User: The target is a bacterial plasmid stabilization protein, or possibly one domain of it, and the binder is a nanobody.

Target sequence: MAKYRVAFSDRAKKEMLSLSEETFNRIAEGCKRLEENPIPDGKHIKKLKGYESLFRLRVGDYRIVFHWKGSEVNIATILTRQDFGKKY

Starting nanobody: QVQLVESGGGLVQAGGSLRLSCAASGLTVSTDILGWFRQAPGKEREFVAAIYPSGSTYYADSVKGRFTISRDNSKNTQYLQMNSLKPEDTAVYYCAALRVSYRGGLSLSLYWGQGTQVTVSS

Structure prediction before any mutation:
Amino acid sequence: MAKYRVAFSDRAKKEMLSLSEETFNRIAEGCKRLEENPIPDGKHIKKLKGYESLFRLRVGDYRIVFHWKGSEVNIATILTRQDFGKKY
Amino acid sequence: QVQLVESGGGLVQAGGSLRLSCAASGLTVSTDILGWFRQAPGKEREFVAAIYPSGSTYYADSVKGRFTISRDNSKNTQYLQMNSLKPEDTAVYYCAALRVSYRGGLSLSLYWGQGTQVTVSS
């Protein structure tokens, strides 16, 4: 049984659908690991400063922004490194 | 095994209409996120439209108001109705499905059809 429940926002599902199959699979695998461990490690997972309960997961050139509260992890959006840098 | 098979493409004059179909097997269209993408020669594949299990639909700005995505659960088929076609709509159109499964943990699966050519002549 997974320790955390990972869910995708409608935006993230649309964004996931627009990815190449290879990128989709890599990001999906990364999101699956959040079921076991969403804790920031300063490298793959970081808490976003200036935001309440927002984090990002790094997968290659992508940044997966998620909310984490209790046992719930909600994937909010999937951005390129460049777009993430412009917004966060 | 999941298969998505597009049909309904062809040659049409600008201003005309086409309806694309995407028959699914190995999945149920009512439970997956369904979509259409297109790829013109020399360009990257771009998002066109999506329909969620809830019935919510989303469209790229370039096709909004002209294209309509829908599904027929009894035929396990999704559709893209394309009206007021323009030469810039010329592309190979791909249907897609995003399967989300929680069996054995989180599982996201993306499936593509092989594509159907749409050519809009001026």

Where is the site?

Expert: It is mostly helical, with some strand and loop. The target offers hydrophobic side chains, including Val6, Phe8, Leu17 and Phe24, and charged ones, including Lys13, Lys14, Glu21 and Glu35. Numbering is sequential along each chain, not by an antibody scheme. Every structure and every verdict on binding comes from prediction, not measurement. Each design is compared with the baseline, the best one so far.

User: What happens with isoleucine in place of Leu106 and asparagine in place of Leu108, both in the binder's CDR3? Leu106 contacts target Val6, Phe8, Cys31, Lys32 and Glu35, while Leu108 contacts target Phe8, Phe24 and Ala28.

Expert: The design ranks worse and has no reliable pose. Polar asparagine may suit this hydrophobic patch poorly, or isoleucine may be the wrong shape, but the effects cannot be separated.

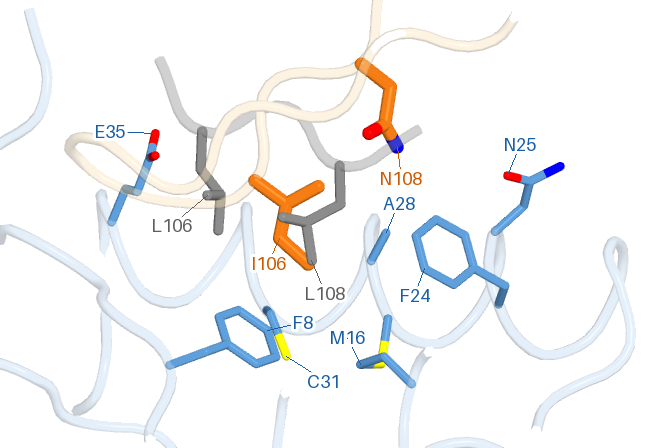
Isoleucine in place of Leu106 and asparagine in place of Leu108, with old side chains gray, new ones orange, and target residues including Phe8 and Phe24 blue. Only one of the repeated predictions is pictured each time, with dashes for its possible hydrogen bonds; only those that persist from model to model count as bonds in the text.

User: What about valine in place of Ala97 and methionine in place of Leu110, also in CDR3? Ala97 grazes target Leu17, and Leu110 rests on target Leu17 and Phe24.

Expert: This pair comes out behind in the prediction. The binder's placement is uncertain, so no contacts explain the result.

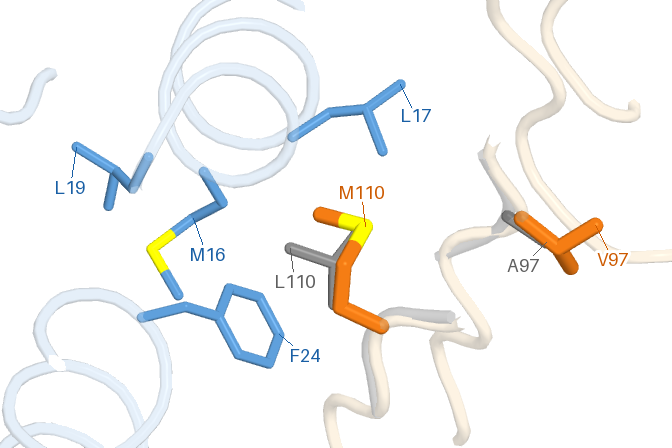
Methionine in place of Leu110 and valine in place of Ala97, laid onto the earlier pose near target Leu17 and Phe24.

User: And phenylalanine in place of Leu34 in CDR1, with tyrosine in place of Leu110? Leu34 only brushes target Leu17, against which Leu110 packs.

Expert: The calculation disfavors it and yields no dependable pose. Either aromatic ring might crowd its surroundings, though that is conjecture.

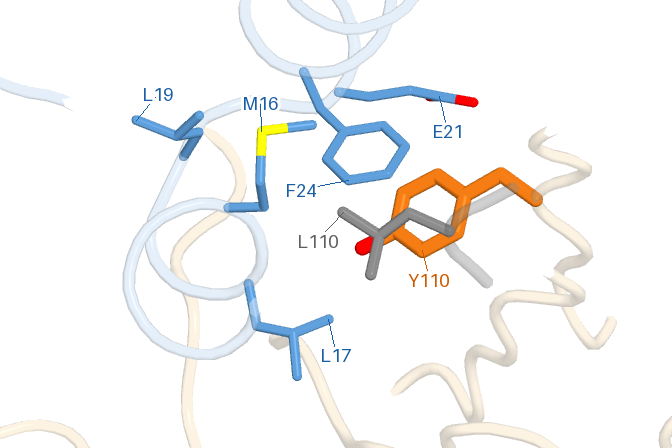
Tyrosine in place of Leu110, near target Leu17, Glu21 and Phe24.

User: How does CDR3 fare with serine in place of Ala97 and histidine in place of Gly105? The old residues make only glancing contact with target Leu17 and Glu35, respectively.

Expert: The design ranks far better and becomes the baseline. Ser97 still hardly reaches target Leu17, but His105 lies against target Met1 and Ala2 and hydrogen-bonds to the Met1 backbone. Binder Gly104 and Arg45 gain hydrogen bonds to the backbones of target Ala2 and Ser18, respectively. Engaging the target's N-terminus plausibly helps, although serine may also contribute.

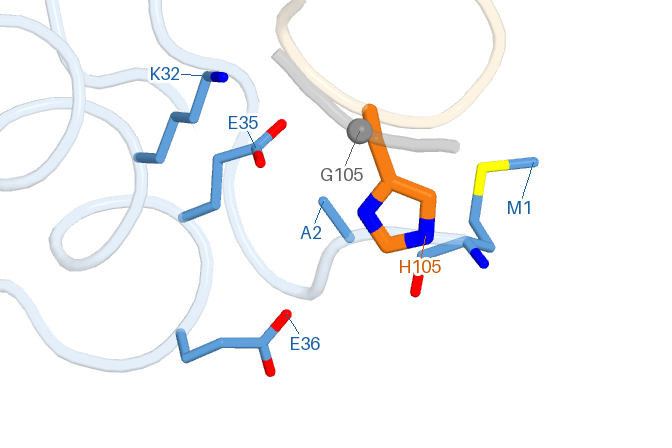
Histidine in place of Gly105, with target Met1, Ala2 and Glu35.

User: What does tyrosine in place of Leu108 do? The leucine sits against target Phe8, Phe24 and Ala28.

Expert: It is computed to be strongly unfavorable, and the binder cannot be placed with confidence. The space probably suits a compact aliphatic side chain better than a large ring with a hydroxyl.

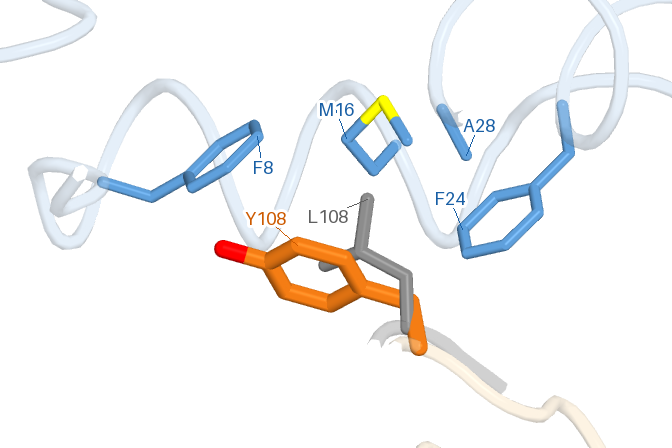
Tyrosine in place of Leu108, among target Phe8, Met16, Phe24 and Ala28.

User: Consider aspartate in place of Gly35 in CDR1 and valine in place of Gly104 in CDR3. Gly35 skims target Leu17, and Gly104 shares a backbone hydrogen bond with target Ala2.

Expert: That ranks far worse, without a trustworthy pose. Aspartate could bring charge into nonpolar surroundings, and valine could prevent a loop shape that glycine allows.

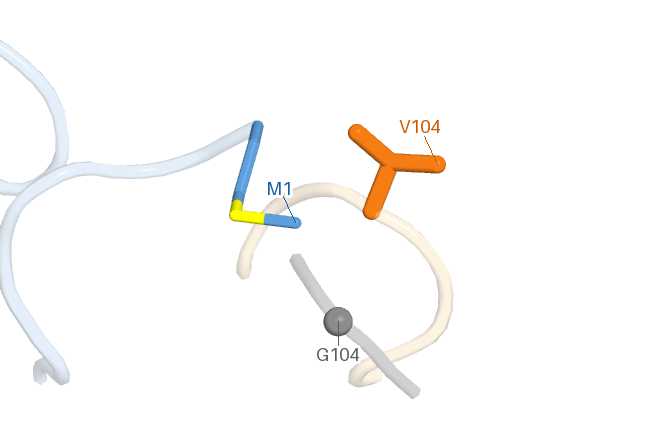
Valine in place of Gly104, near target Met1.

User: What about leucine in place of Ile33 in CDR1 and lysine in place of Leu106? Ile33 touches target Lys13, and Leu106 covers the patch around target Val6, Phe8 and Cys31.

Expert: The design comes out far behind, and its pose is unresolved. Burying lysine's charge in that patch would probably be costly, but Leu33 may share the responsibility.

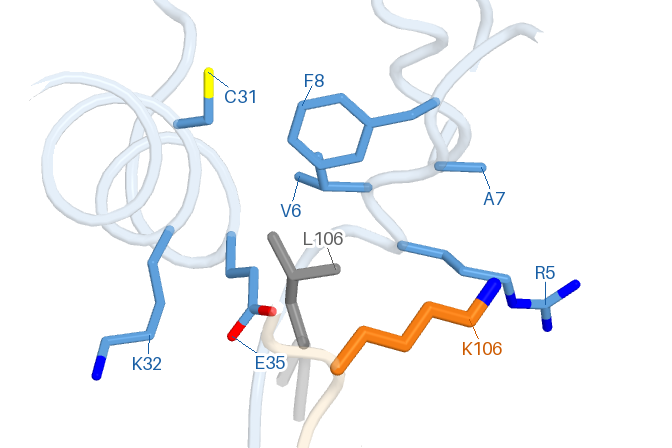
Lysine in place of Leu106, with target Val6, Phe8, Cys31 and Glu35.

User: And glutamate in place of Tyr58 in CDR2, with arginine in place of Leu110? In this baseline Tyr58 scarcely meets target Lys14, while Leu110 rests on target Leu17 and Phe24.

Expert: The calculation favors this design, and both mutations join the baseline. Glu58 forms a salt bridge with target Lys14. Arg110 keeps the leucine's packing, hydrogen-bonds to the backbone of target Leu17 and Leu19, and pairs with target Glu21. The hydrogen bonds from binder Arg45 and Gly104 disappear. Complementary charge is a likely reason for the gain, though this pair alone cannot show which mutation matters.

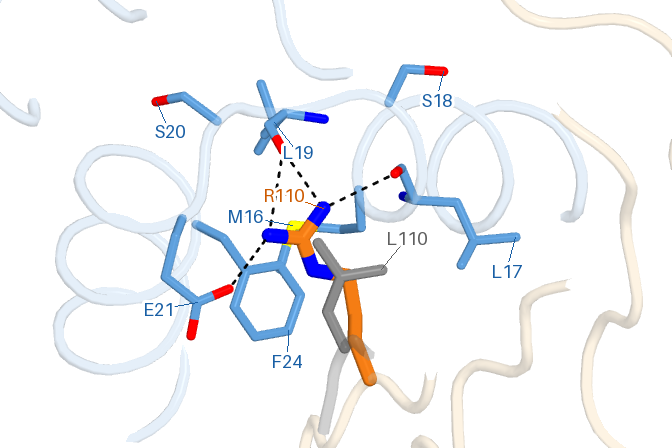
Arginine in place of Leu110, with target Leu17, Leu19, Glu21 and Phe24.

User: What happens with lysine in place of Asp32 in CDR1 and leucine in place of Arg110? The old residues form salt bridges with target Lys13 and Glu21, respectively.

Expert: It ranks about the same, so the baseline stays. The new lysine makes no lasting target contact, and Leu110 retains only the packing against target Leu17 and Phe24. Both salt bridges appear dispensable.

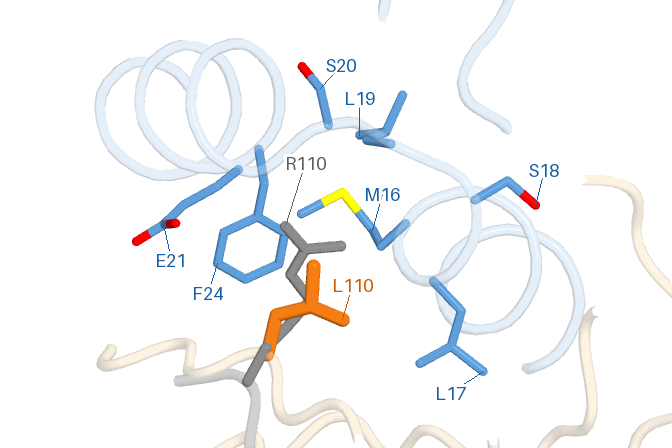
Leucine in place of Arg110, near target Leu17, Glu21 and Phe24.

User: Suppose leucine in place of Arg110 comes with glycine in place of His105. Here the histidine leans on target Met1, and the arginine reaches target Glu21.

Expert: That combination is computed to be unfavorable. Leu110 packs as before, while Gly105 leaves target Met1 and only grazes target Lys32 and Glu35. Since the previous design tolerates Leu110, losing histidine is the likelier cause.

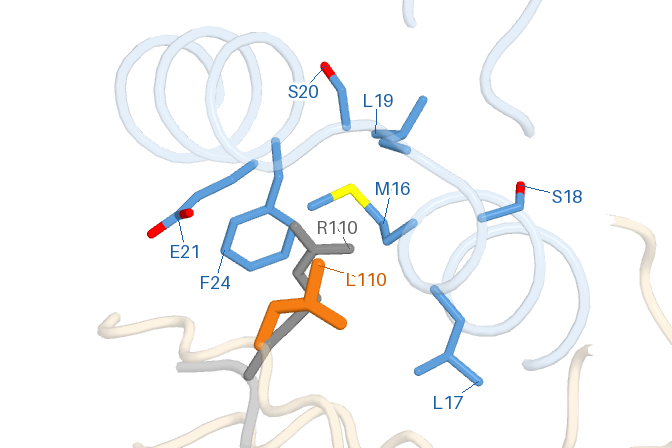
Leucine in place of Arg110, beside target Leu17, Leu19 and Phe24.

User: What about arginine in place of Tyr52 in CDR2 and glutamate in place of Leu106? Tyr52 contacts target Asp10 and Lys14, hydrogen-bonding to the Asp10 backbone, and Leu106 occupies its hydrophobic patch.

Expert: The design is heavily disfavored. Arg52 keeps only packing with target Asp10. Glu106 leaves target Cys31, Lys32 and Glu35, bonding instead to the backbone of target Val6 and Phe8 and pairing with target Lys13. These new polar contacts apparently fail to repay what is lost at the two positions.

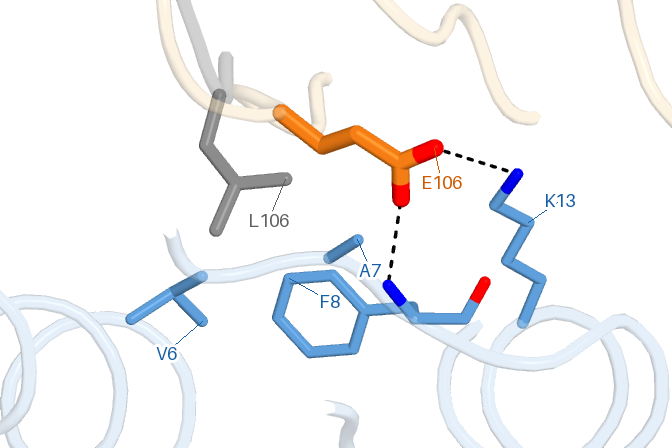
Glutamate in place of Leu106, with the old binder laid onto the new pose near target Val6, Ala7, Phe8 and Lys13.

User: How about aspartate in place of Glu58 and valine in place of Leu108? Glu58 pairs with target Lys14, and Leu108 now touches target Phe8, Met16 and Ala28.

Expert: The prediction puts it level with the baseline, which is kept. Asp58 preserves the salt bridge, and Val108 meets target Phe8, Phe24 and Ala28. Both positions seem to accept a shorter side chain of the same chemistry.

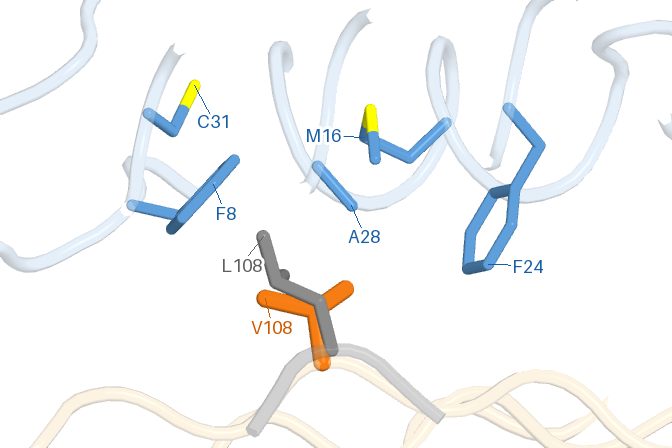
Valine in place of Leu108, among target Phe8, Met16, Phe24 and Ala28.

User: And histidine in place of Leu106, with alanine in place of Ser109 in CDR3? Besides its packing, Leu106 hydrogen-bonds through its backbone to target Glu35. Ser109 brushes target Phe24.

Expert: The ranking is essentially unchanged, and neither mutation is carried forward. His106 covers the same target residues as leucine and adds hydrogen bonds to target Lys32 and Glu35, while Ala109 has no persistent contact. Histidine can be neutral, which may let it fill the patch without burying a charge.

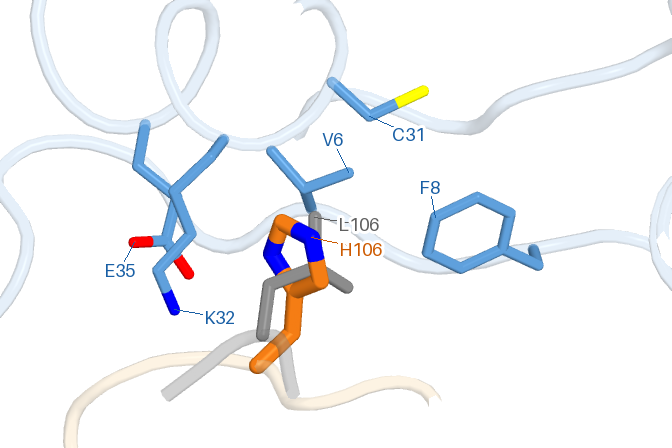
Histidine in place of Leu106, with target Val6, Phe8, Cys31, Lys32 and Glu35.

User: What about glutamine in place of His105 and arginine in place of Leu106? The old residues contact target Met1 and the patch around target Phe8, respectively.

Expert: This one ranks far worse. Gln105 makes only marginal contacts. Arg106 still reaches target Val6 and Glu35 but loses target Phe8, Cys31 and Lys32. Poorer coverage of both the patch and the N-terminus could account for it.

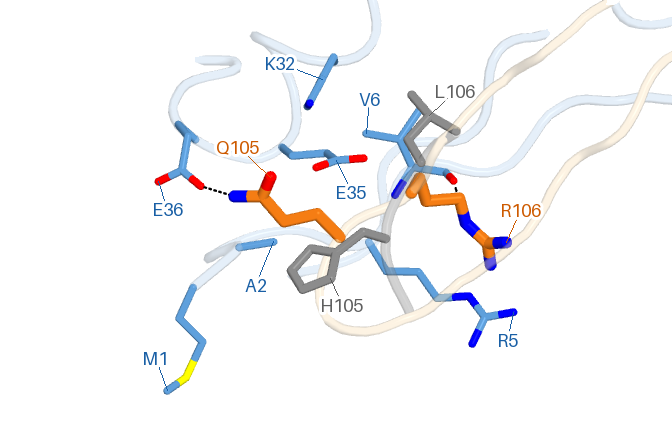
Arginine in place of Leu106 and glutamine in place of His105, near target Met1, Val6 and Glu35.

User: What does leucine in place of Arg110 do alone, given the arginine's bonds to target Glu21 and the nearby backbone?

Expert: It comes out about even, and Arg110 stays. Leucine gives up those bonds but still lies against target Leu17 and Phe24. This suggests that the earlier paired gain owes more to Glu58 than to Arg110, despite the arginine's richer contacts.

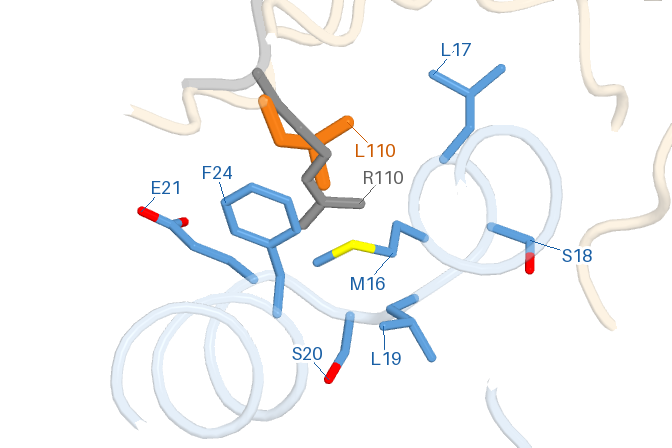
Leucine in place of Arg110, with target Leu17, Leu19, Glu21 and Phe24.

User: And tryptophan in place of Glu58, together with leucine in place of Arg110? The old residues pair with target Lys14 and Glu21, respectively.

Expert: The design comes out behind in the prediction. Trp58 touches target Lys14 without a salt bridge, and Leu110 packs as usual. Because Leu110 alone changes little, the drop points to position 58, probably to its lost negative charge.

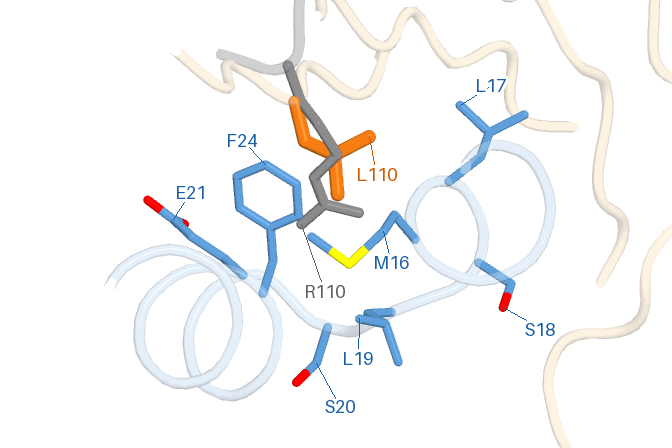
Leucine in place of Arg110, alongside target Leu17, Glu21 and Phe24.

User: What about valine in place of Ile33, which now spans target Lys13, Lys14 and Leu17?

Expert: The calculation has no clear preference, so Ile33 remains. Val33 reaches only target Lys13, which suggests that isoleucine's additional contacts count for little.

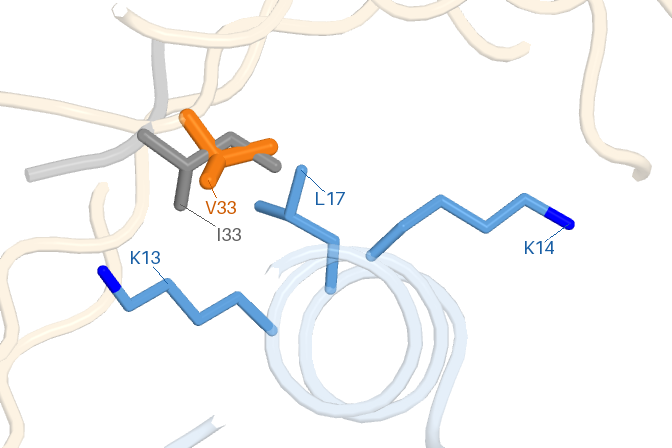
Valine in place of Ile33, near target Lys13, Lys14 and Leu17.

User: How does phenylalanine in place of Pro53 fare? This CDR2 proline just skims target Lys13.

Expert: It ranks better and enters the baseline. Phe53 has no consistent target contact. Binder Gly104 regains its backbone bond with target Ala2, while other contacts go, including binder Tyr52's hydrogen bond to target Asp10. The contacts do not explain the gain; replacing proline might let the loop settle differently.

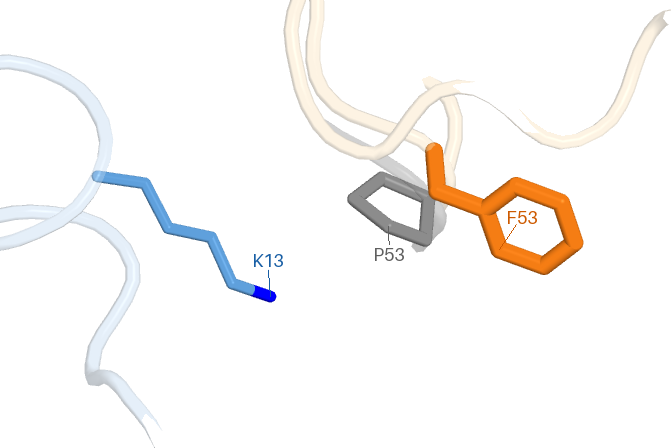
Phenylalanine in place of Pro53, with target Lys13.

User: What happens with leucine in place of Ile33 and isoleucine in place of Leu106? Ile33 touches target Lys13, Lys14 and Leu17, and Leu106 fills the patch that includes target Cys31.

Expert: The pair is computed to be strongly unfavorable. Leu33 keeps the same partners, and Ile106 loses only target Cys31, a small change for so large a drop. Side-chain branching may matter. Each mutation also appears in another disfavored pair, but neither is seen alone.

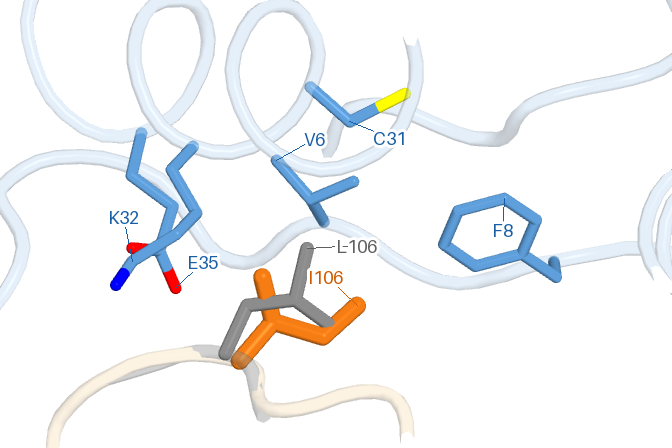
Isoleucine in place of Leu106, with target Val6, Phe8, Cys31, Lys32 and Glu35.

User: Which design is best overall?

Expert: It is the one carrying Phe53, Glu58, Ser97, His105 and Arg110. It ranks far better than the start, and its interface is predicted with confidence.

Final nanobody: QVQLVESGGGLVQAGGSLRLSCAASGLTVSTDILGWFRQAPGKEREFVAAIYFSGSTEYADSVKGRFTISRDNSKNTQYLQMNSLKPEDTAVYYCASLRVSYRGHLSLSRYWGQGTQVTVSS

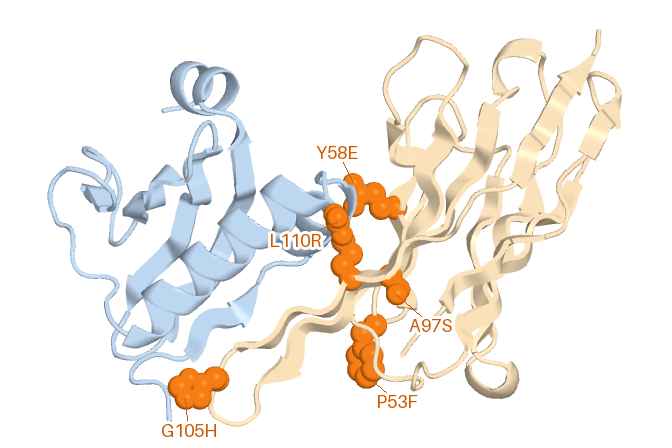
The whole final complex, with the target pale blue, the binder pale orange, and side chains that differ from the start as orange spheres.

User: What does this target want from a binder?

Expert: The predictions favor a CDR3 that covers the target's hydrophobic surface. Binder position 106 suits leucine, or apparently histidine, against target Val6, Phe8 and Cys31. Position 108 suits leucine or valine against target Phe8 and Ala28, and position 110 takes leucine or arginine over target Leu17 and Phe24. Binder Phe37, Phe47 and Leu98 also supply packing, though no design varies them.

Around that core, the predictions favor an acidic residue at binder position 58 facing target Lys14, and histidine at 105, although its contact with target Met1 does not persist in the final design. They also favor phenylalanine at 53, for no evident contact reason.

The clearest things to avoid in the binder are tyrosine at 108, tryptophan at 58 and glycine at 105. Designs with a charged residue at 106 consistently rank far worse, though each carries another mutation. Similar paired evidence counsels caution with isoleucine at 106, leucine at 33, asparagine at 108, methionine or tyrosine at 110, and replacing Gly35 or Gly104.